The target was a DUF3768 domain-containing protein.

Its sequence: MTITEATQATTIAQLNDRFRQGDHTLGQVYTTQLVQGLSSEEQQELFRLVRTFDDFNLSNDPRGEHNFGRIKFKGEVFNFKIDYYSPDLIHGSEDPEDLTITIRVLTLMHSSEY

The starting antibody Fv, numbered sequentially along each chain: VH: QVQLQESGPGLVKPSETLSLTCTVSGFSLGVRGIHWVRQAPGKGLEWLGVIAVKGIIIYNTPFTSRLTISVDTSKNQFSLKLSSVTAADTAVYYCARQLVTVISHWGQGTLVTVSS VL: EIVLTQSPDFQSVTPKEKVTITCRASQSIFSSLHWYQQKPDQSPKLLIKHASQSVSGIPSRFSGSGSGTDFTLTINSLEAEDAATYYCQQNYIGQDTFGQGTKLEIK

In silico complex, binder last:
């Protein structure tokens, strides 16, 4: 890992953490059908667990980007995933650190919807 | 130069299905972040749902049993279907495009009246 | 569901006055609150995004502030053309919601 690659991963992780923790100027947050089926209180608590998630390691986060996590909630497993889109919302961003060409999309899903 | 145009029948009978289309132009590379919002006469705005990236659909909870939002990419059209309508569903219906993170472009709206 | 409550529901105002409209969220939405203006028989128009960010083409007399649960739209020197209904809208997580609206009329 070069110094540039390590710096880029750290910057991407910081942007992803900032986004996940409430800075939605960076992107959009969506839920899938099974998450939408939870009660309002359950969805609120699940998103609190998303905001406070810190269990990143080389097994689940090999690039150090903090763009995926698994959350155990009420006996079920849920995933959050952050994808990087260009402004057309079709193609991936060419540079996830460049906020002028990147729209982040966080999707919270039941693990069976992954 | 983004343009959205709602269309559909102006009158729908109670218990039937309200069907609307939203034709979008001015950003033809993909159809993402299209919201449906309605406004009963003299009342406020009511968010109905969105079809987002990857085909993710989120509905306003009270409508989940009656509302279907879909897209036909070959026609660059979004659709809304609301089943089992009553007079309470009489409203102006808007489709709107989310630019980046917020709704920024709205269609002109189409009035749907639910009446016998 | 995140409920947005606006205050006041209605205000009769004089040109050149400073006008404030508030929006309170039922839970923290951080800065994911946006303001819209709707004139009679027109579609809504975006005024302020992300609580306080300006929107291109919107007069500078419109500004927004707040974060968390308490938000304010300010019109610093009201113009007659600002007579309209104003809505706050949140898109923090899950479903979007709108406030009930604040109607401004010119005296």

Every structure and binding outcome here was computed rather than measured.

## Round 1

We began with heavy-chain Arg32 to Ser and light-chain Gly94 to Val. The arginine lay against target Leu89 and hydrogen-bonded to its backbone, while the glycine grazed target Thr31.

Under these mutations, predicted binding was worse, so the starting design remained our baseline. The valine reached target Tyr30 and heavy-chain Gln98 gained a hydrogen bond to target Gln28, but the serine only brushed Leu89. That loss may have outweighed the gains.

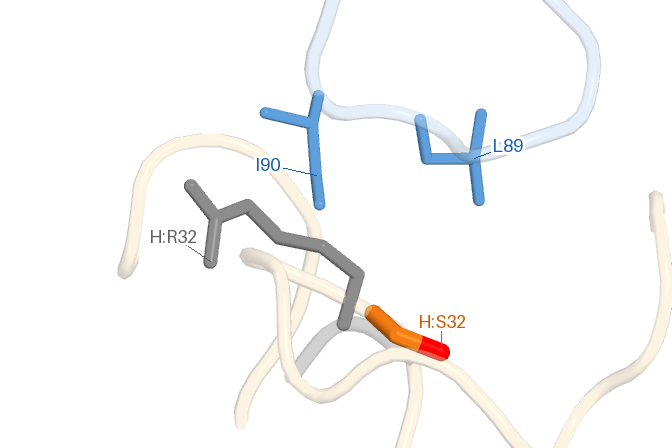
Heavy-chain Arg32 to Ser, with the old side chain gray, the new one orange, and target Leu89 and Ile90 blue. The close-ups each come from a single predicted structure, whose polar contacts are dashed; some don't hold up in repeat predictions, and the text doesn't count them.

## Round 2

Next came light-chain His50 to Tyr and Tyr92 to Lys. His50 rested on target Thr25. Tyr92, in CDR-L3, lay against target His24, made a backbone hydrogen bond to it, and also hydrogen-bonded to target Arg51.

This variant's predicted grip was far looser than before, and no reliable pose emerged. One suspect was the positive lysine placed near positive Arg51.

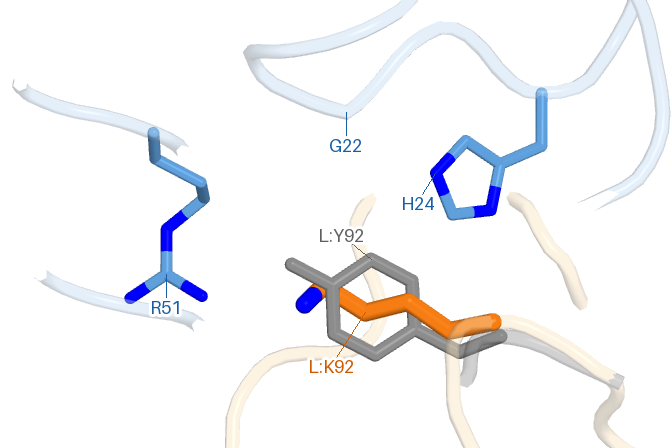
Light-chain Tyr92 to Lys, overlaid on the baseline pose beside target Gly22, His24 and Arg51.

## Round 3

Here light-chain Tyr92 to Gln was paired with light-chain Ser32 to Gln. The tyrosine engaged target His24 and Arg51, whereas the serine only skimmed His24.

Of baseline and variant, the better predicted binder was the baseline, by far. The variant could not be placed with confidence. Glutamine carries no charge, so losing the aromatic ring may have mattered in both this round and the previous one.

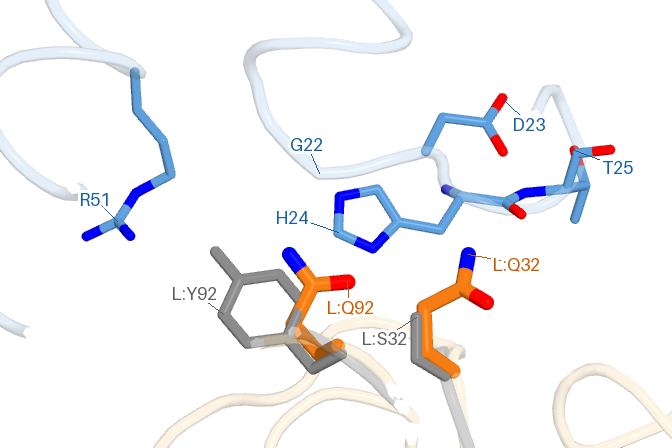
Light-chain Tyr92 to Gln and Ser32 to Gln, overlaid on the baseline pose near target His24, Thr25 and Arg51.

## Round 4

This round combined heavy-chain Lys54 to Val with light-chain His50 to Leu. The lysine formed a salt bridge with target Asp83, despite the nearby positive charge of target Lys81. The histidine touched target Thr25.

With these mutations, computed binding was far worse. Leucine still met Thr25, but valine found no lasting contact, which pointed to the missing salt bridge as a likely cause.

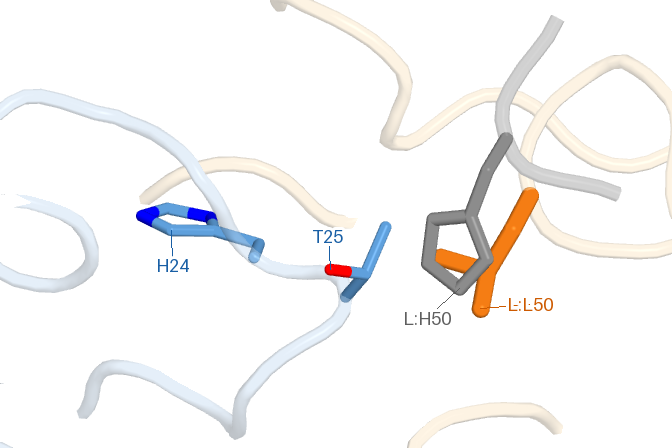
Light-chain His50 to Leu, beside target His24 and Thr25.

## Round 5

Both mutations here fell in CDR-H2: heavy-chain Ile56 to Gln and Ile58 to Ala. Each isoleucine pressed on target Tyr30, with Ile56 also reaching target Thr107 and Ile58 target Gln36.

The modelled grip was much looser than the baseline's, with no dependable pose. A polar side chain and a very short one probably made poor cover for the Tyr30 ring.

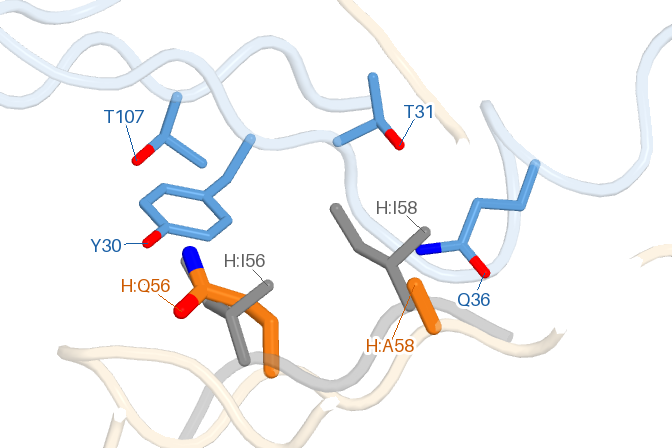
Heavy-chain Ile56 to Gln and Ile58 to Ala, with target Tyr30, Gln36 and Thr107.

## Round 6

Then we had heavy-chain Ile56 to Gly and light-chain Ile93 to Thr. The first isoleucine sat against target Tyr30 and Thr107, the second against target Phe47.

Between the two designs, the prediction strongly favored the baseline. The variant's placement was uncertain, but both mutations removed hydrophobic bulk beside an aromatic ring, and either could have been costly.

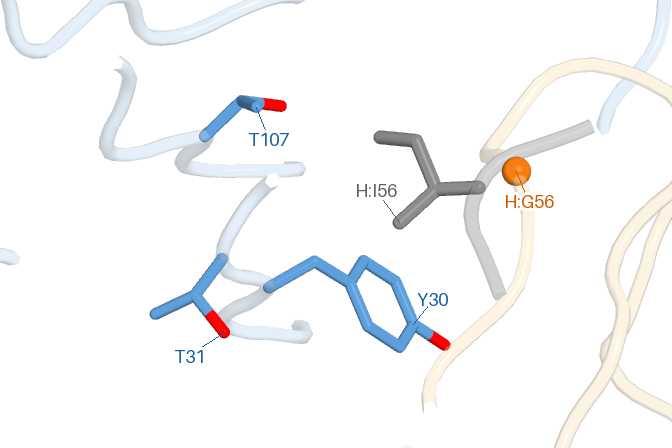
Heavy-chain Ile56 to Gly, overlaid on the baseline pose near target Tyr30, Thr31 and Thr107.

## Round 7

The mutations were heavy-chain Val53 to Leu and Tyr59 to Asp. Val53 nestled among target Tyr30, Tyr85, Leu89 and Val105, while Tyr59 just reached target Gln36.

Under this pair, predicted binding was worse than the baseline's. Leucine kept the valine's partners except Leu89, and aspartate made no consistent contact. The hydrophobic patch may have preferred valine's compact shape, though the new charge could also have contributed.

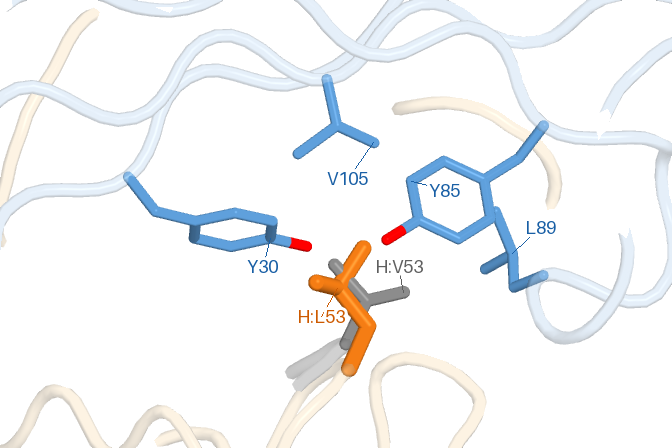
Heavy-chain Val53 to Leu, among target Tyr30, Tyr85, Leu89 and Val105.

## Round 8

Now heavy-chain Arg32 to Gln came with light-chain Phe30 to Tyr. The arginine held target Leu89, and the phenylalanine lay across target Gly22 and Arg51.

The expected grip was about the same as before, and the baseline stayed. Tyrosine preserved the ring's contacts and added a hydrogen bond to Arg51, while glutamine merely grazed target Asp88 and Leu89. A gain and a loss may have cancelled.

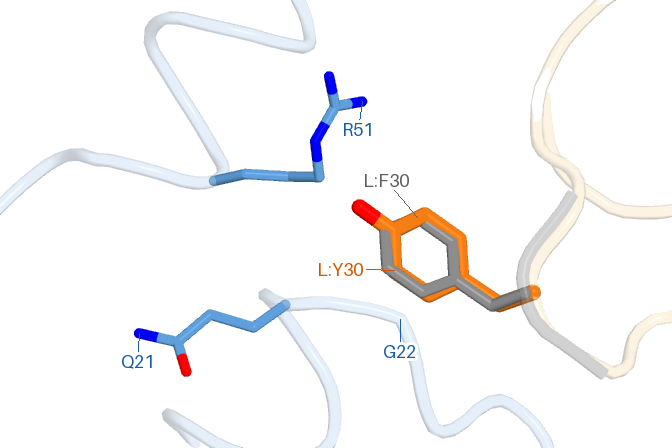
Light-chain Phe30 to Tyr, beside target Gln21, Gly22 and Arg51.

## Round 9

This time it was heavy-chain Val53 to Glu and light-chain Ser32 to Gly. The valine occupied the hydrophobic patch around target Tyr85 and Val105, and the serine lightly touched target His24.

Of the two designs, the baseline was by far the better predicted binder. There was no trustworthy pose to inspect, but burying a carboxylate among nonpolar side chains, away from water, would plausibly be expensive.

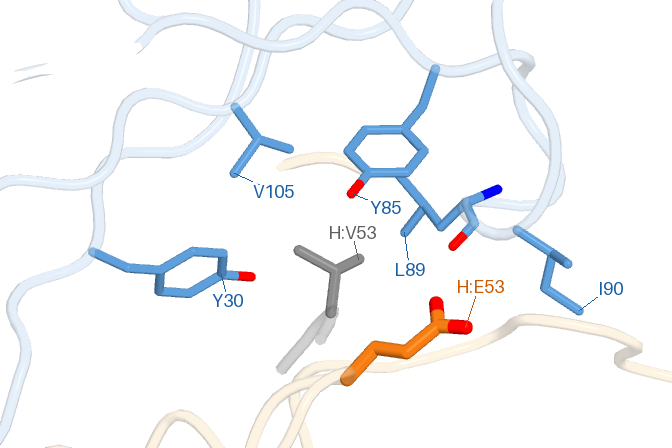
Heavy-chain Val53 to Glu, with target Tyr30, Tyr85, Leu89 and Val105.

## Round 10

Heavy-chain Val53 to Tyr and Ile56 to Tyr followed. Both original residues leaned on target Tyr30, with Val53 also in the hydrophobic patch and Ile56 against target Thr107.

With the tyrosines, computed binding was far worse than the baseline's, and the pose was unresolved. The large rings may have crowded a surface that accommodated smaller, branched side chains.

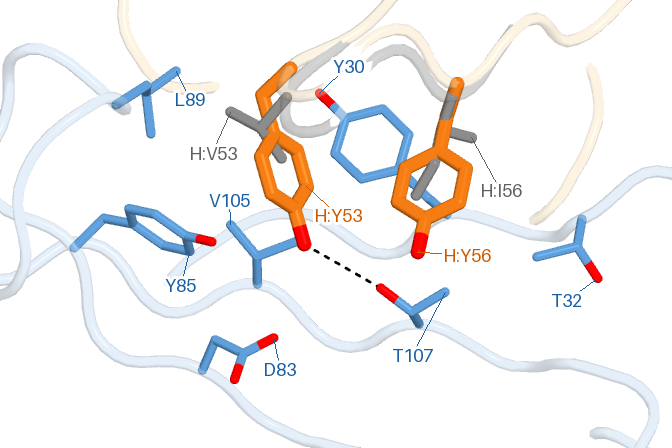
Heavy-chain Val53 to Tyr and Ile56 to Tyr, near target Tyr30, Tyr85, Val105 and Thr107.

## Round 11

Next were heavy-chain Ile57 to Val and light-chain Phe30 to Leu. Ile57 hydrogen-bonded through its backbone to target Gln36, and Phe30 covered target Gly22 and Arg51.

The variant's predicted grip was far looser than before. Valine kept the backbone bond, but leucine touched only Gly22. The salt bridge from heavy-chain Lys54 to target Asp83 also disappeared, although heavy-chain Val31 gained contacts with target Tyr85 and Leu89. Losing the bridge, the flat ring against Arg51, or both could explain the result.

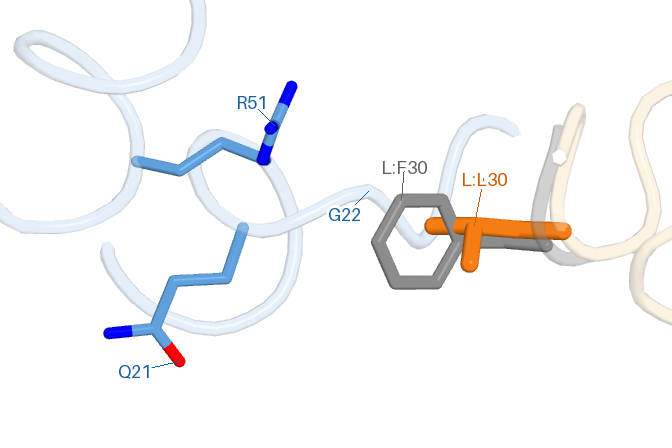
Light-chain Phe30 to Leu, beside target Gln21, Gly22 and Arg51.

## Round 12

Here we had heavy-chain Gly55 to Asp, in CDR-H2, and heavy-chain Leu99 to Tyr, in CDR-H3. Neither original residue consistently touched the target.

Of baseline and variant, the better predicted binder was the variant, by a wide margin, and both mutations entered the new baseline. Yet neither new residue made a lasting contact, and heavy-chain Ile58 lost its packing against target Gln36. The contacts did not explain the gain, and neither mutation could be credited alone.

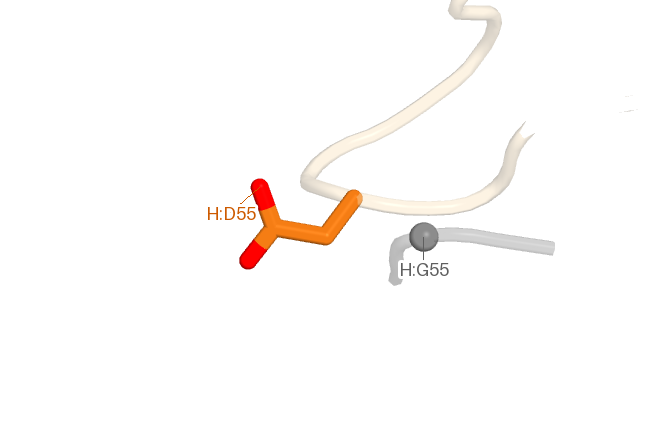
Heavy-chain Gly55 to Asp, with no target residue close enough to draw.

## Round 13

Onto that baseline went heavy-chain Gly30 to Arg and Ile56 to Val. The glycine skimmed target Ile90, and the isoleucine rested on target Tyr30.

Under these mutations, predicted binding was worse. Arginine settled against Ile90, but valine only brushed target Tyr30 and Thr31. Hydrogen bonding to target Gln28 also shifted from light-chain Asn91 to heavy-chain Gln98 and Val100. Even this small trim at position 56 may have cost useful packing.

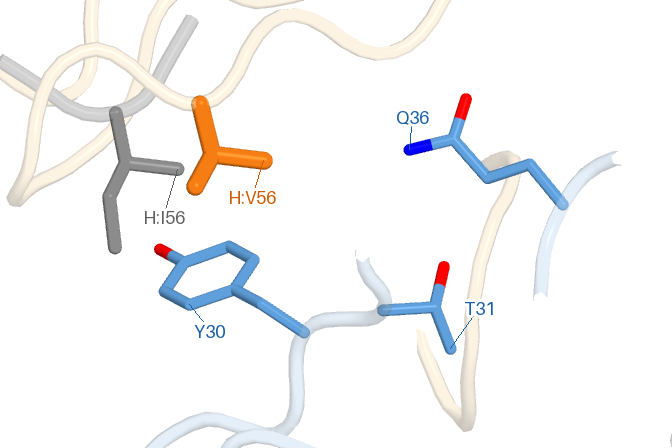
Heavy-chain Ile56 to Val, near target Tyr30, Thr31 and Gln36.

## Round 14

This round paired heavy-chain Ile58 to Asn with light-chain Ser32 to Leu. In the current baseline, Ile58 lay on target Tyr30 and Ser32 hydrogen-bonded to target His24.

The modelled grip was much looser than before. Asparagine hydrogen-bonded to target Gln36, and leucine lay against target His24 and Thr25. However, heavy-chain positions 53 and 58 both stopped packing against Tyr30, and light-chain Asn91 released target Gln28. The new contacts apparently could not replace the old.

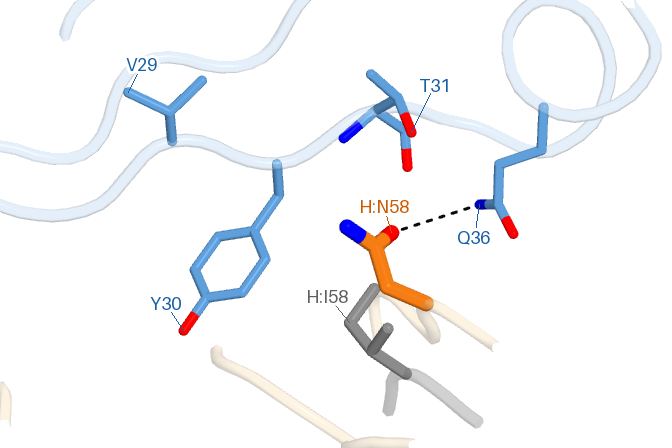
Heavy-chain Ile58 to Asn, with target Val29, Tyr30, Thr31 and Gln36.

## Round 15

The same positions then took charges: heavy-chain Ile58 to Glu and light-chain Ser32 to Lys. Their partners had been target Tyr30 and His24, respectively.

Between the two designs, the baseline was predicted to bind far better. No convincing pose emerged, but the result fitted a preference for a nonpolar residue beside Tyr30 and a small polar one beside His24.

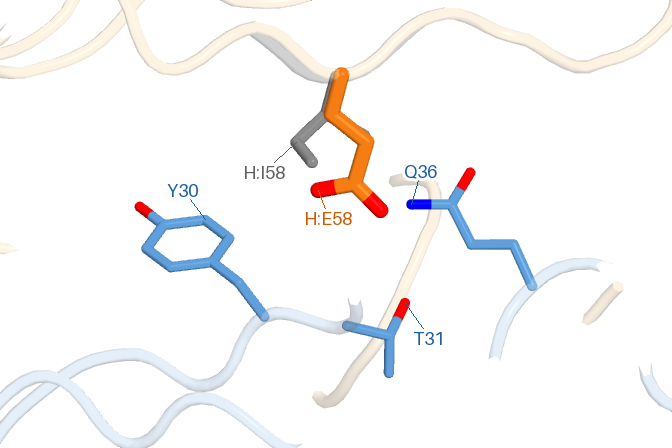
Heavy-chain Ile58 to Glu, overlaid on the baseline pose near target Tyr30, Thr31 and Gln36.

## Round 16

Light-chain Phe30 to Tyr returned, now with heavy-chain Arg32 to Ile. The phenylalanine still covered target Gly22 and Arg51, while the arginine in this baseline leaned on target Ile90.

With this pair, computed binding was worse. Tyrosine kept the packing but made no hydrogen bond to Arg51 this time. Isoleucine scarcely reached target Leu89, and heavy-chain Val53 lost its hold on that residue. Perhaps too little compensated for removing the arginine.

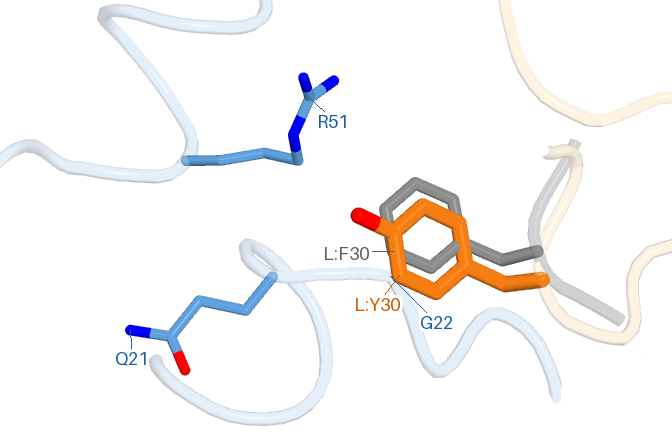
Light-chain Phe30 to Tyr, with target Gln21, Gly22 and Arg51.

## Round 17

Then came heavy-chain Ala52 to Met and light-chain Tyr92 to Asn. The alanine touched target Tyr30, and the tyrosine spanned target His24 and Arg51.

The predicted grip was looser than the baseline's. Methionine reached target Tyr30 and Leu89, while heavy-chain Val53 slipped off Tyr30. Asparagine hydrogen-bonded to His24 but gave up the ring's packing and the bond to Arg51. Despite contacts gained elsewhere, the tyrosine again seemed hard to replace.

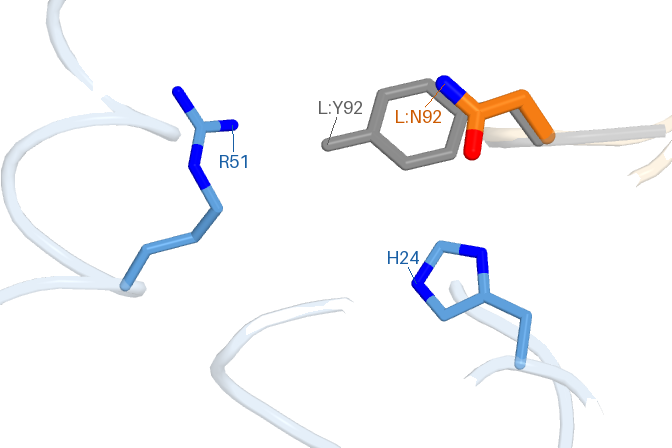
Light-chain Tyr92 to Asn, beside target His24 and Arg51.

## Round 18

The mutations here were heavy-chain Gly30 to His and Val100 to Ala. The glycine grazed target Ile90, and the valine, in CDR-H3, sat against target Ile103.

Of the two designs, the better predicted binder was the variant, which became the baseline. Histidine only brushed target Leu89 and Ile90. Alanine kept Ile103 and met target Pro87, adding both packing and a backbone-to-backbone hydrogen bond. Heavy-chain Arg97 bonded to the backbone of target Asp88, and heavy-chain Ile56 and Ile58 regained target Thr107 and Gln36. The smaller side chain may have let the loop approach more closely, though its effect was never separated from the histidine's.

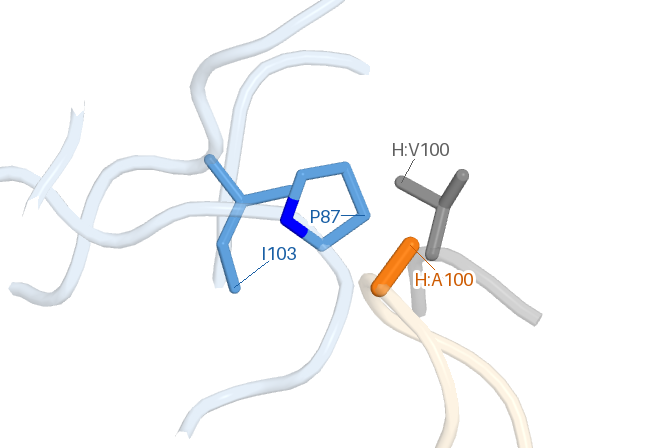
Heavy-chain Val100 to Ala, beside target Pro87 and Ile103.

## What the predictions favored

The best design overall carried heavy-chain Gly30 to His, Gly55 to Asp, Leu99 to Tyr and Val100 to Ala. It was predicted to bind far better than the start, with a confidently modelled interface in which heavy-chain Tyr99 now lay against target Pro87 and Asp88.

Its sequence: VH: QVQLQESGPGLVKPSETLSLTCTVSGFSLHVRGIHWVRQAPGKGLEWLGVIAVKDIIIYNTPFTSRLTISVDTSKNQFSLKLSSVTAADTAVYYCARQYATVISHWGQGTLVTVSS VL: EIVLTQSPDFQSVTPKEKVTITCRASQSIFSSLHWYQQKPDQSPKLLIKHASQSVSGIPSRFSGSGSGTDFTLTINSLEAEDAATYYCQQNYIGQDTFGQGTKLEIK

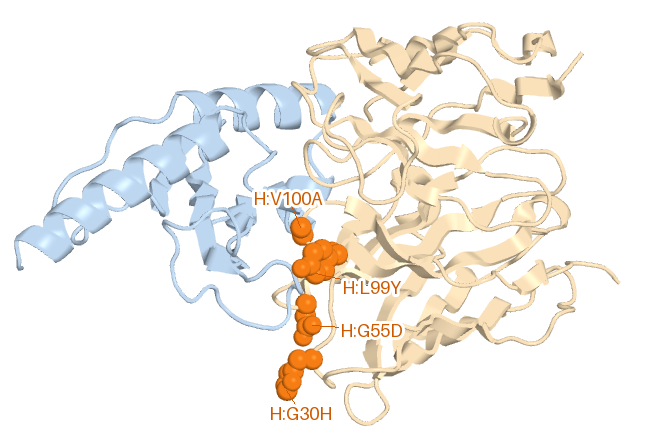
The whole final complex, with the target pale blue, the binder pale orange, and side chains that differ from the start as orange spheres.

So what did this target want? Because mutations always came in pairs, each preference remained an inference. On the heavy chain, the predictions favored compact hydrophobic residues in CDR-H2: Val53 against target Tyr85, Leu89 and Val105, and Ala52, Ile56 and Ile58 around target Tyr30. They also favored a positive Lys54 facing target Asp83. The gains came from Asp55 together with Tyr99, and from His30 together with a small Ala100 near target Pro87.

On the light chain, they favored aromatic rings at positions 30 and 92 around target Gly22, His24 and Arg51. The best design also retained a small polar Ser32 by target His24, His50 on target Thr25, and a hydrophobic Ile93 on target Phe47.

The predictions argued against putting charged, polar, much larger or smaller residues at heavy-chain positions 53, 56 and 58, against breaking the salt bridge, and against removing either of those light-chain rings, even when new contacts appeared in exchange.